# Tuning a minibinder against a Strongyloides UPF0506 protein

The target was a UPF0506 domain-containing protein from the parasitic nematode Strongyloides, and the sequence used may represent just one of its domains.

Target sequence: MITLFLLASITIVNSKRYCGSQLKNFVAKTCGFAGEPTPCLKNNAENDLDELCCKNSCTINDVKRECCWTKSCLDRCYPGKKYNSGQVW

The starting design was a helical minibinder of 92 residues: SKKERKKATKAAVDIIRDALFTAIDIVKQMDESGKLDLALLKAAKTTMKISKKFLKEALKVDPKNEEYEAYLNQAKQSIKKTNKLIKQAENN

Predicted complex (target, then binder):
């Protein structure tokens, strides 16, 4: 119970500024999927993350919110691959 | 109301999602490095199991929510991978 939320809090949530290739690499690492060269993101995520992370600063949780693991997203991002919803590393 | 329950569930899922993804990242890093910490694996698994239980309840409130379904599947698959690593750590 308290151990569970302590585990979540062990990760230091730092706000940092990420622009250009730094942002692209951070997003690719955070939302990386199945060896694919590009991550699958929600609609308009690139513009939203550029504003949040480059023009301001953001945390890894801000980026994770833009990752999309739904069947609809995976079919859009990786047509023909037929990935299952919620596939992990 | 049903609308209010969905909104409250969404707020709780946002918190659960962040905890789940933290646990996944911790286990992924151990898997990639090969440096397994049995106590940390078990702690991450506990977080994944609680997330799984809550996400099942979230789907009862909002059964067509694709995000909740995706998070539930991530929790299930992560538990499976974590169990394999726990067995490896116990056998060393």
């Amino acid at each position: 119970m308290i151990t569970l939320f302590l585990l979540a809090s062990i990760t230091i949530v730092n706000s940092k500024r990420y622009c250009g290739s730094q942002l692209k690499n951070f997003v690719a690492k955070t939302c990386g999927f199945a060896g694919e060269p590009t991550p699958c993101l929600k609609n308009n995520a690139e513009n939203d993350l550029d504003e949040l992370c480059c023009k301001n600063s953001c945390t890894i949780n801000d980026v994770k919110r833009e990752c999309c693991w739904t069947k609809s997203c995976l079919d859009r991002c990786y047509p023909g691959k037929k990935y299952n919803s919620g596939q992990v590393w | 109301s049903k609308k209010e329950r969905k909104k409250a569930t969404k707020a709780a899922v946002d918190i659960i999602r962040d905890a789940l993804f933290t646990a996944i990242d911790i286990v992924k890093q151990m898997d990639e490095s090969g440096k397994l910490d049995l106590a940390l694996l078990k702690a991450a698994k506990t977080t994944m199991k609680i997330s799984k239980k809550f996400l099942k309840e979230a789907l009862k409130v909002d059964p067509k929510n694709e995000e909740y379904e995706a998070y539930l599947n991530q929790a299930k698959q992560s538990i499976k991978k974590t169990n394999k690593l726990i067995k490896q750590a116990e056998n060393n």

The site combined helical and loop surfaces of the target. Its helices presented L4 and L7 near the N-terminus, along with N61, K64, R65 and S72, while its loops supplied K42, W69, T70 and the tail from S85 to W89. The binder lay across this surface mainly through helices 1 and 3, with helix 2 reaching the target's leucines. All structures and binding outcomes here were predicted by computer, and none was measured. Each trial mutated the template, meaning the best binder so far, and was compared with it.

## Trial 1: A19F + E69K + Q77E

Predicted affinity was lower with A19F + E69K + Q77E. On helix 1, F19 gained a contact with target L4. On helix 3, K69 lost the glutamate's faint contact with target S85, and E77 only grazed target V88, where the glutamine had rested against it and hydrogen-bonded to the G86 backbone. Glutamate lacks the amide's donor group, which may have mattered, but the mutations were not separated.

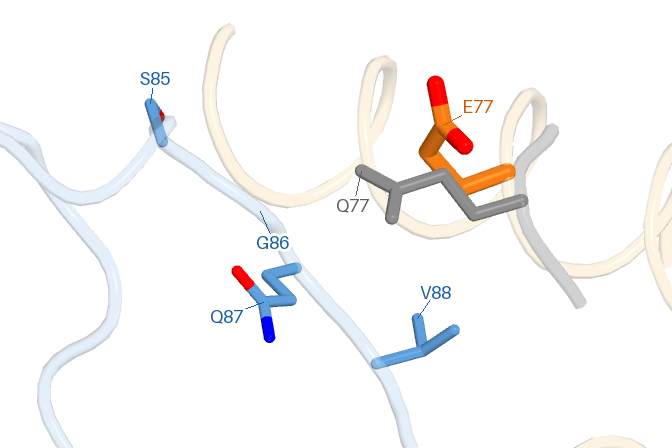
Q77E beside target S85, G86, Q87 and V88, with the old side chain in gray, the new one in orange and target residues in blue. Dashes in these pictures mark polar contacts in a single prediction; the text counts only contacts that most of the models share.

## Trial 2: F21I + E66D + A70N

The combination F21I + E66D + A70N was predicted to impair binding severely. In the template, F21 lay against target K64 and W69, A70 against target W69 and T70, and E66 touched target T70 while hydrogen-bonding to S72. The mutant could not be placed reliably, so there were no new contacts to interpret.

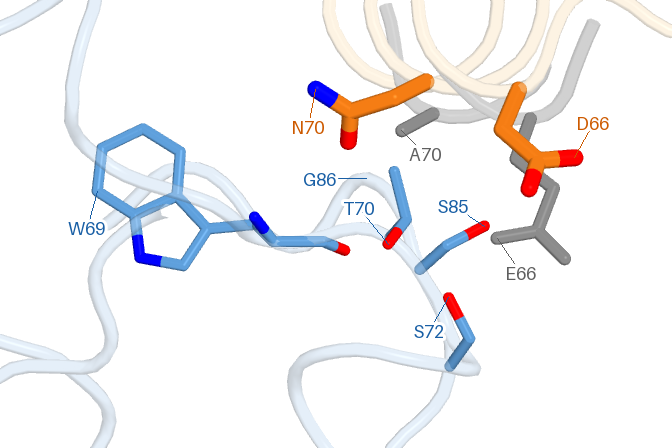
A70N and E66D near target W69, T70, S72, S85 and G86.

## Trial 3: R17E + D18H + K28R

R17E + D18H + K28R, all on helix 1, lowered predicted affinity sharply. Binder R17 had lain against target R65, D18 had formed a salt bridge with that arginine and touched N61, and K28 had rested on target W89. Losing the salt bridge was a plausible cost, but the modelled arrangement was again too uncertain to show what the replacements did.

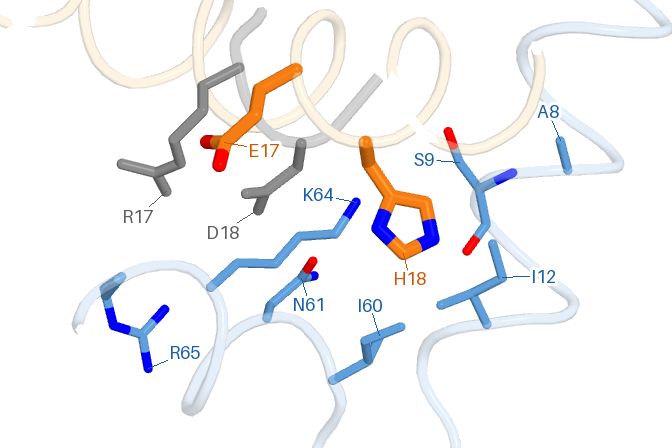
D18H and R17E with nearby target residues, including I60, N61, K64 and R65.

## Trial 4: R17Q

R17Q alone was predicted to destabilize the complex. Removing a positive charge beside target R65 might have seemed helpful, yet glutamine only brushed target K64 and R65, and binder D18 lost its contact with target N61. Arginines can stack despite their like charges, and that close contact may have been worth more than the repulsion cost.

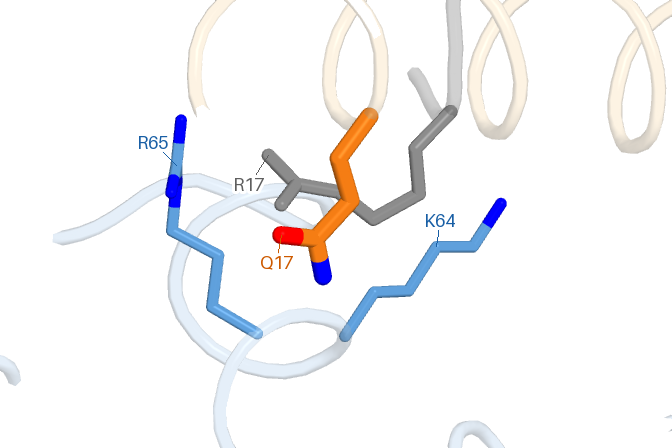
R17Q next to target K64 and R65.

## Trial 5: Q74V

Q74V was predicted to improve binding. The helix 3 glutamine had contacted target W69, G86 and V88, with a backbone-to-backbone hydrogen bond to G86, and valine kept only the packing with G86 and V88. Elsewhere, binder S78 gained packing and a hydrogen bond with target W89, and binder E66 bonded to the target's S72 backbone. Binder D31 lost its bond to W89, and Q77 and K81 left target V88. The benefit may have come from this resettling as much as from valine itself. Q74V entered the template.

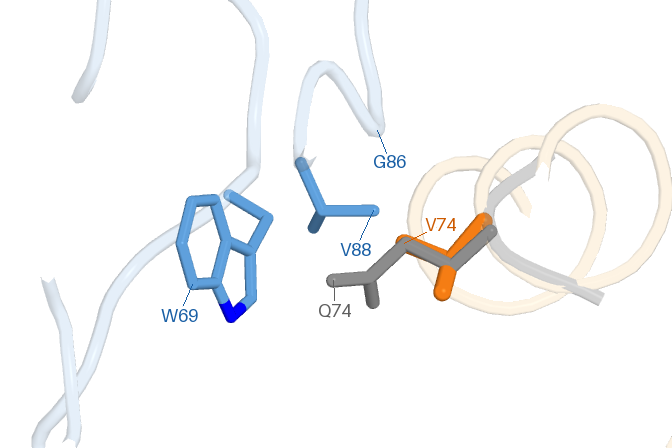
Q74V among target W69, G86 and V88.

## Trial 6: I15F + E66L + A70Y

Predicted affinity fell steeply with I15F + E66L + A70Y. Binder F15 reached target L6 and I10, and Y70 added a hydrogen bond to the target's W69 backbone, but L66 kept none of the glutamate's contacts with target T70 and S72. The binder moved, losing the E67 salt bridge to target K42 and the N73 bond to target S85. The new contacts apparently did not compensate for the polar ones lost.

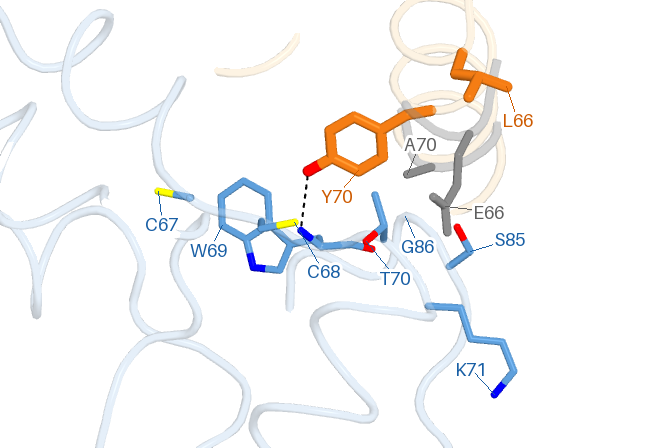
A70Y and E66L near target C67 to K71, S85 and G86.

## Trial 7: F21A

F21A was predicted to be highly damaging. The phenylalanine had nestled against target K64, W69 and V88, whereas alanine retained only the hydrogen bond from the binder's backbone to K64. This single mutation suggested that the site depended on a substantial side chain here to cover the target's nonpolar surfaces.

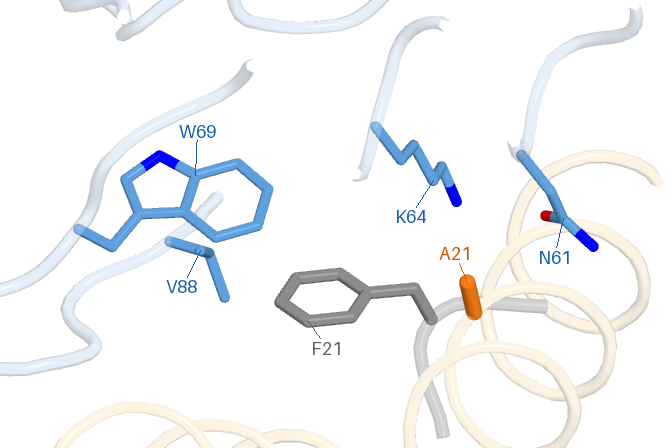
F21A facing target N61, K64, W69 and V88.

## Trial 8: T9I

T9I was predicted to be tolerated, with essentially no change in binding. Neither side chain at this early helix 1 position made a lasting contact with the target, so the extra hydrophobicity had no partner. The template kept its threonine.

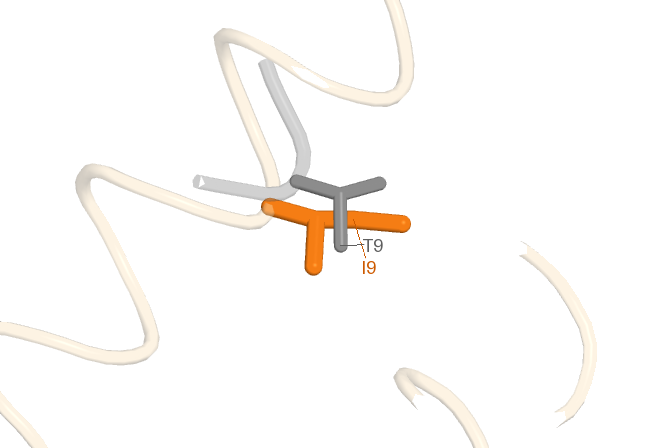
T9I, with no target residue near enough to be drawn.

## Trial 9: A70V

A70V was predicted to destabilize the complex greatly. Valine touched target W69 and T70 just as alanine had, but the binder shifted, and its E66 lost both the contact with target T70 and the hydrogen bonds to S72. The likeliest reading was that there was room only for a small side chain, and a larger one displaced helix 3. That also fitted the asparagine and tyrosine tried here in combinations.

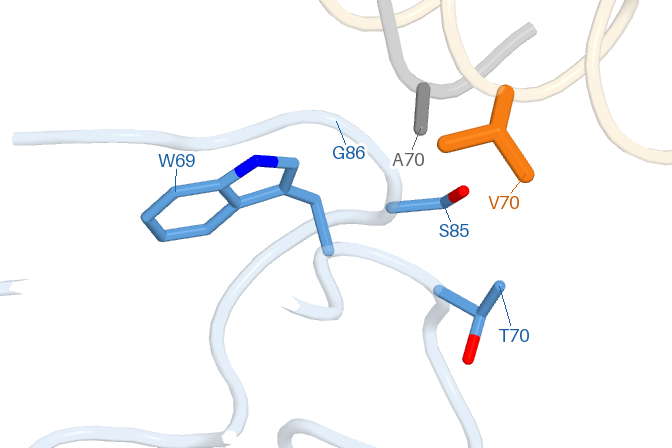
A70V beside target W69, T70, S85 and G86.

## Trial 10: D25S

D25S was predicted to impair binding. The helix 1 aspartate had formed a salt bridge with target K64, while the neutral serine made only glancing contact with target I60 and K64. Binder V74 gained a contact with target W69, apparently too little to replace the charge pair.

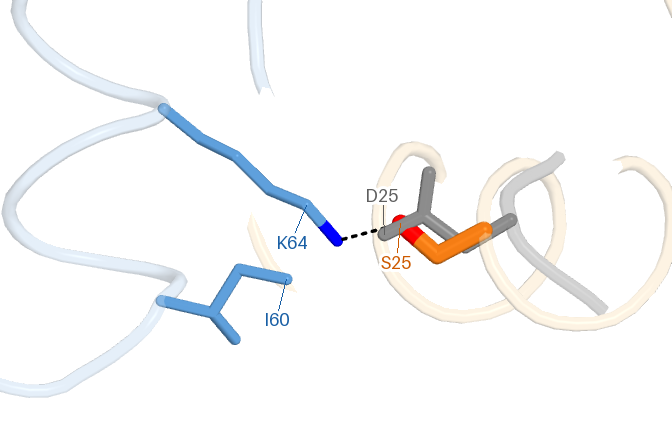
D25S near target I60 and K64.

## Trial 11: R17I + E66D + E67K

With R17I + E66D + E67K, predicted affinity was much lower. Binder I17 lost touch with target R65, the shorter D66 no longer reached target T70 or S72, and K67 replaced a salt bridge to target K42 with a like-charge encounter. The binder shifted, and its A70 came away from target W69 and T70. Any of these mutations could have contributed.

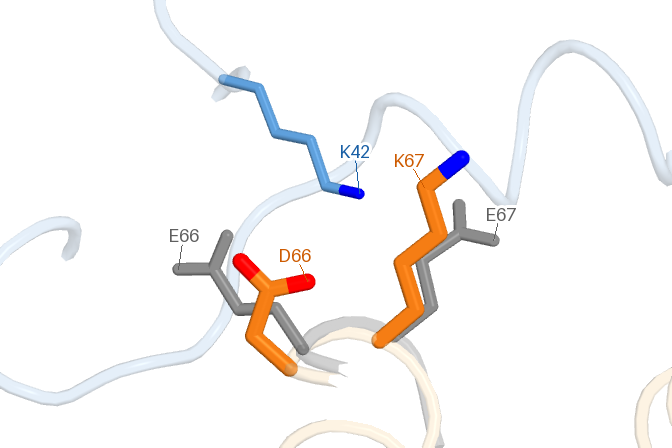
E66D and E67K near target K42, with the old binder superimposed on the new pose.

## Trial 12: R17Y + T22Y + D25T

R17Y + T22Y + D25T was predicted to be damaging. In a shifted pose, binder Y17 traded target R65 for packing and a backbone hydrogen bond at K64. Binder Y22 reached target L6 and I10, where threonine had only skimmed N61 and K64. Binder T25 lost the salt bridge to target K64, a loss shared with D25S that may have outweighed the new aromatic contacts.

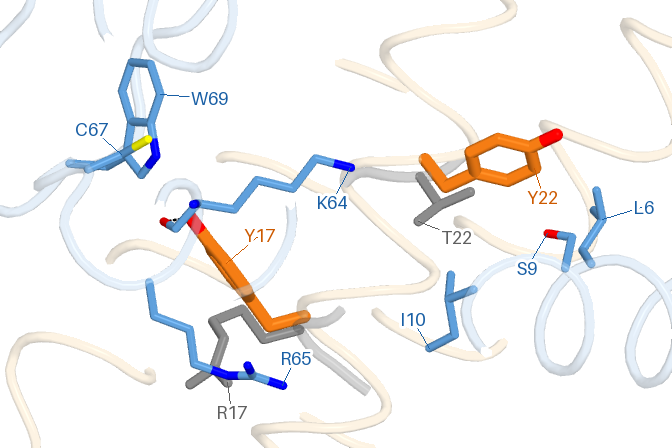
T22Y and R17Y with target L6, S9, I10, K64, R65, C67 and W69.

## Trial 13: F21T

Predicted affinity was lower with F21T, though the drop was smaller than with alanine. Threonine still touched target K64 and W69 and hydrogen-bonded to K64, but it did not reach V88. Binder Y71 also came against target W69. Threonine seemed to replace only part of what the ring had provided.

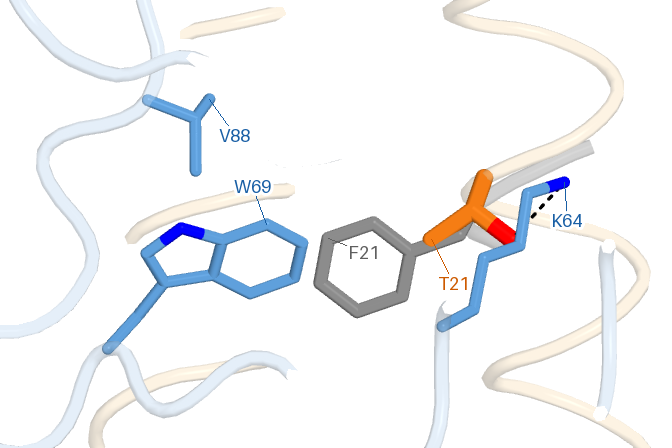
F21T facing target K64, W69 and V88.

## Trial 14: K81W

K81W was predicted to destabilize the complex. Like the lysine, this helix 3 tryptophan lay against target W89. Some neighboring contacts formed, but binder K28 lost W89, V74 lost target V88, and E66 lost its bond to the target's S72 backbone. The bulky ring may have rearranged the packing around the tail without improving it.

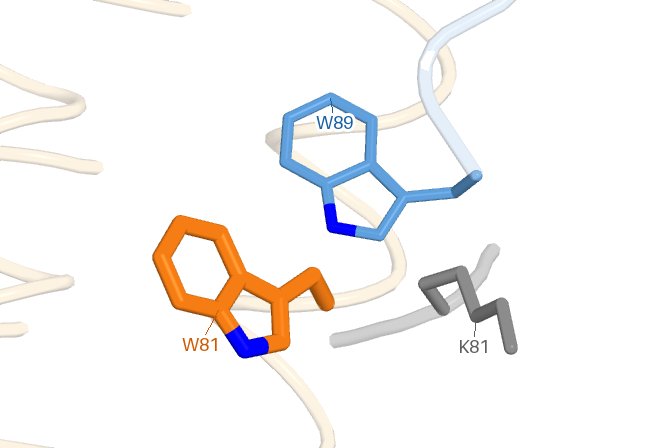
K81W beside target W89.

## Trial 15: S78F

S78F was predicted to impair binding. Serine had both touched and hydrogen-bonded to target W89, while phenylalanine kept only the packing. The bond from binder E66 to the target's S72 backbone also disappeared, although binder A70 gained one to target S85. Here too, an added ring seemed a poor fit beside the target's terminal tryptophan.

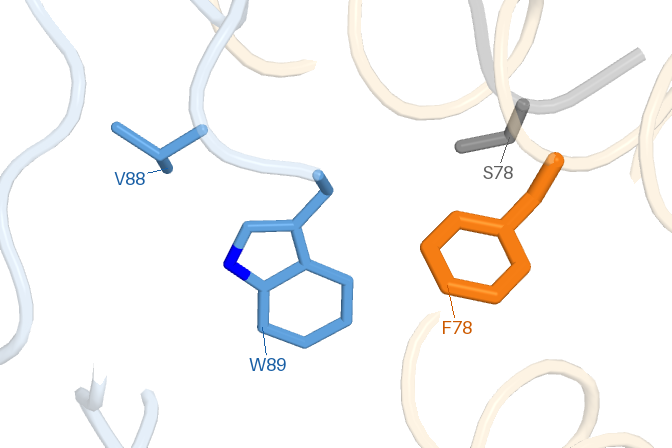
S78F next to target V88 and W89.

## Trial 16: F21W + A70S + V74Q

F21W + A70S + V74Q was predicted to be advantageous and became the template. Binder W21 spread across target N61, K64 and R65, whereas phenylalanine had contacted K64, W69 and V88. Binder S70 stayed small and only lightly touched target W69, T70, S85 and G86. The restored Q74 contacted target G86 and V88, as valine had. Binder I24 and K81 now met V88, and the hydrogen bond to target W89 passed from binder S78 back to D31. An indole lying along lysine and arginine side chains was an attractive explanation, but no variant isolated it.

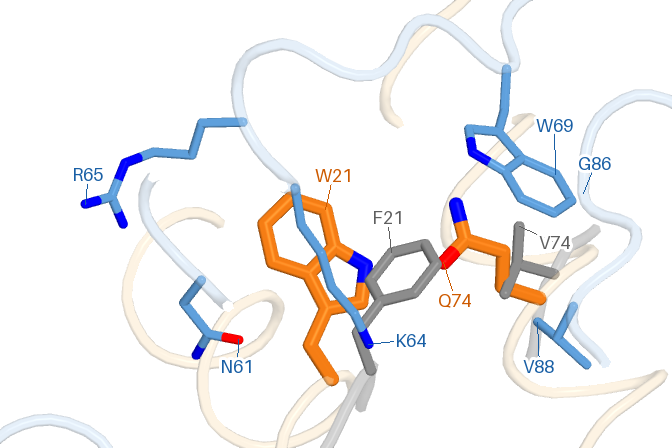
F21W and V74Q with target N61, K64, R65, W69, G86 and V88.

## Trial 17: K2E + T9I + T46I

K2E + T9I + T46I left predicted affinity about the same. None of these positions on helices 1 and 2 held a stable target contact before or after. Binder Q74 gained target W69 and binder T47 lost target L7, with no evident net effect. The mutations were not kept.

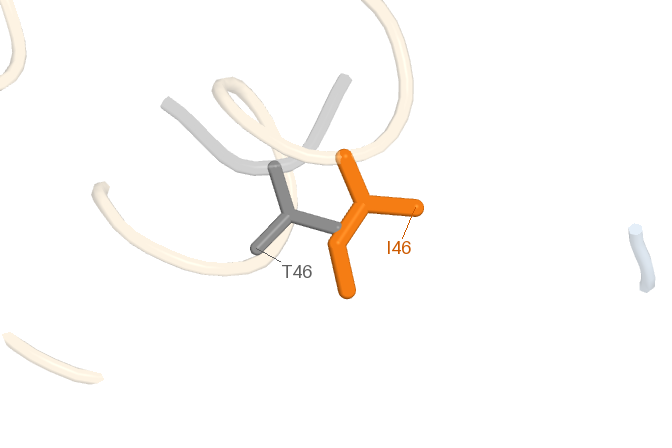
T46I, with no target residue within drawing range.

## Trial 18: D31K

D31K was predicted to be tolerated, with no clear gain or loss. The helix 1 aspartate's hydrogen bond to target W89 gave way to a marginal lysine contact, and binder I24 and K81 left target V88. Binder S78 resumed its bond to W89, which may have compensated. The template retained D31.

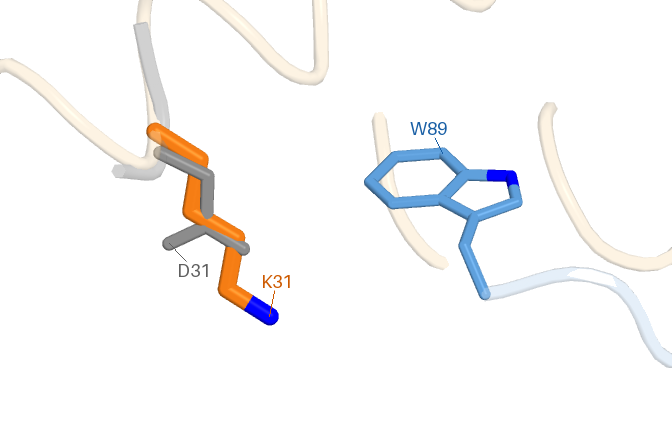
D31K near target W89.

## The final design and what the target wants

The best design came from trial 16. Its interface was confidently modelled, and its predicted affinity was much higher than that of the start. Because position 74 had returned to glutamine, it differed from the starting design only by F21W + A70S.

Final sequence: SKKERKKATKAAVDIIRDALWTAIDIVKQMDESGKLDLALLKAAKTTMKISKKFLKEALKVDPKNEEYESYLNQAKQSIKKTNKLIKQAENN

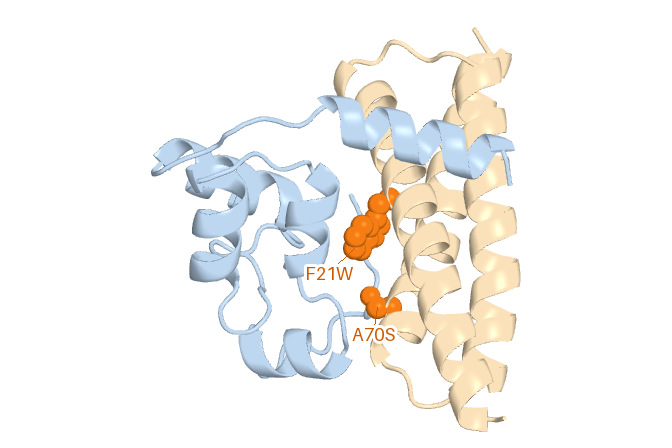
The final complex, with the target in pale blue, the binder in pale orange and the side chains that differ from the start as orange spheres.

The predictions favored a large aromatic at binder position 21, against the target surface around K64, and a small residue, alanine or serine, at position 70 beside target W69 and T70. The best design paired tryptophan with serine, though their separate contributions remained unknown. Position 74 accepted valine or glutamine against target G86 and V88, depending on its context.

Around these positions, the predictions favored acidic side chains facing the target's basic ones: binder D25 with K64, D18 with R65 and E67 with K42. Binder E66 supplied a long hydrogen-bonding side chain for target S72. Of these, only D25 was tested alone. Arginine remained the preferred residue at binder position 17, despite lying against target R65.

Target W89 was held by binder I24, V27, K28 and K81, with a hydrogen bond from either D31 or S78. The predictions argued against adding aromatic bulk there at binder positions 78 or 81, and against shrinking position 21, crowding position 70 or removing the acidic partners. The mutations at positions 2, 9 and 46, which made no steady target contact, offered no predicted gain.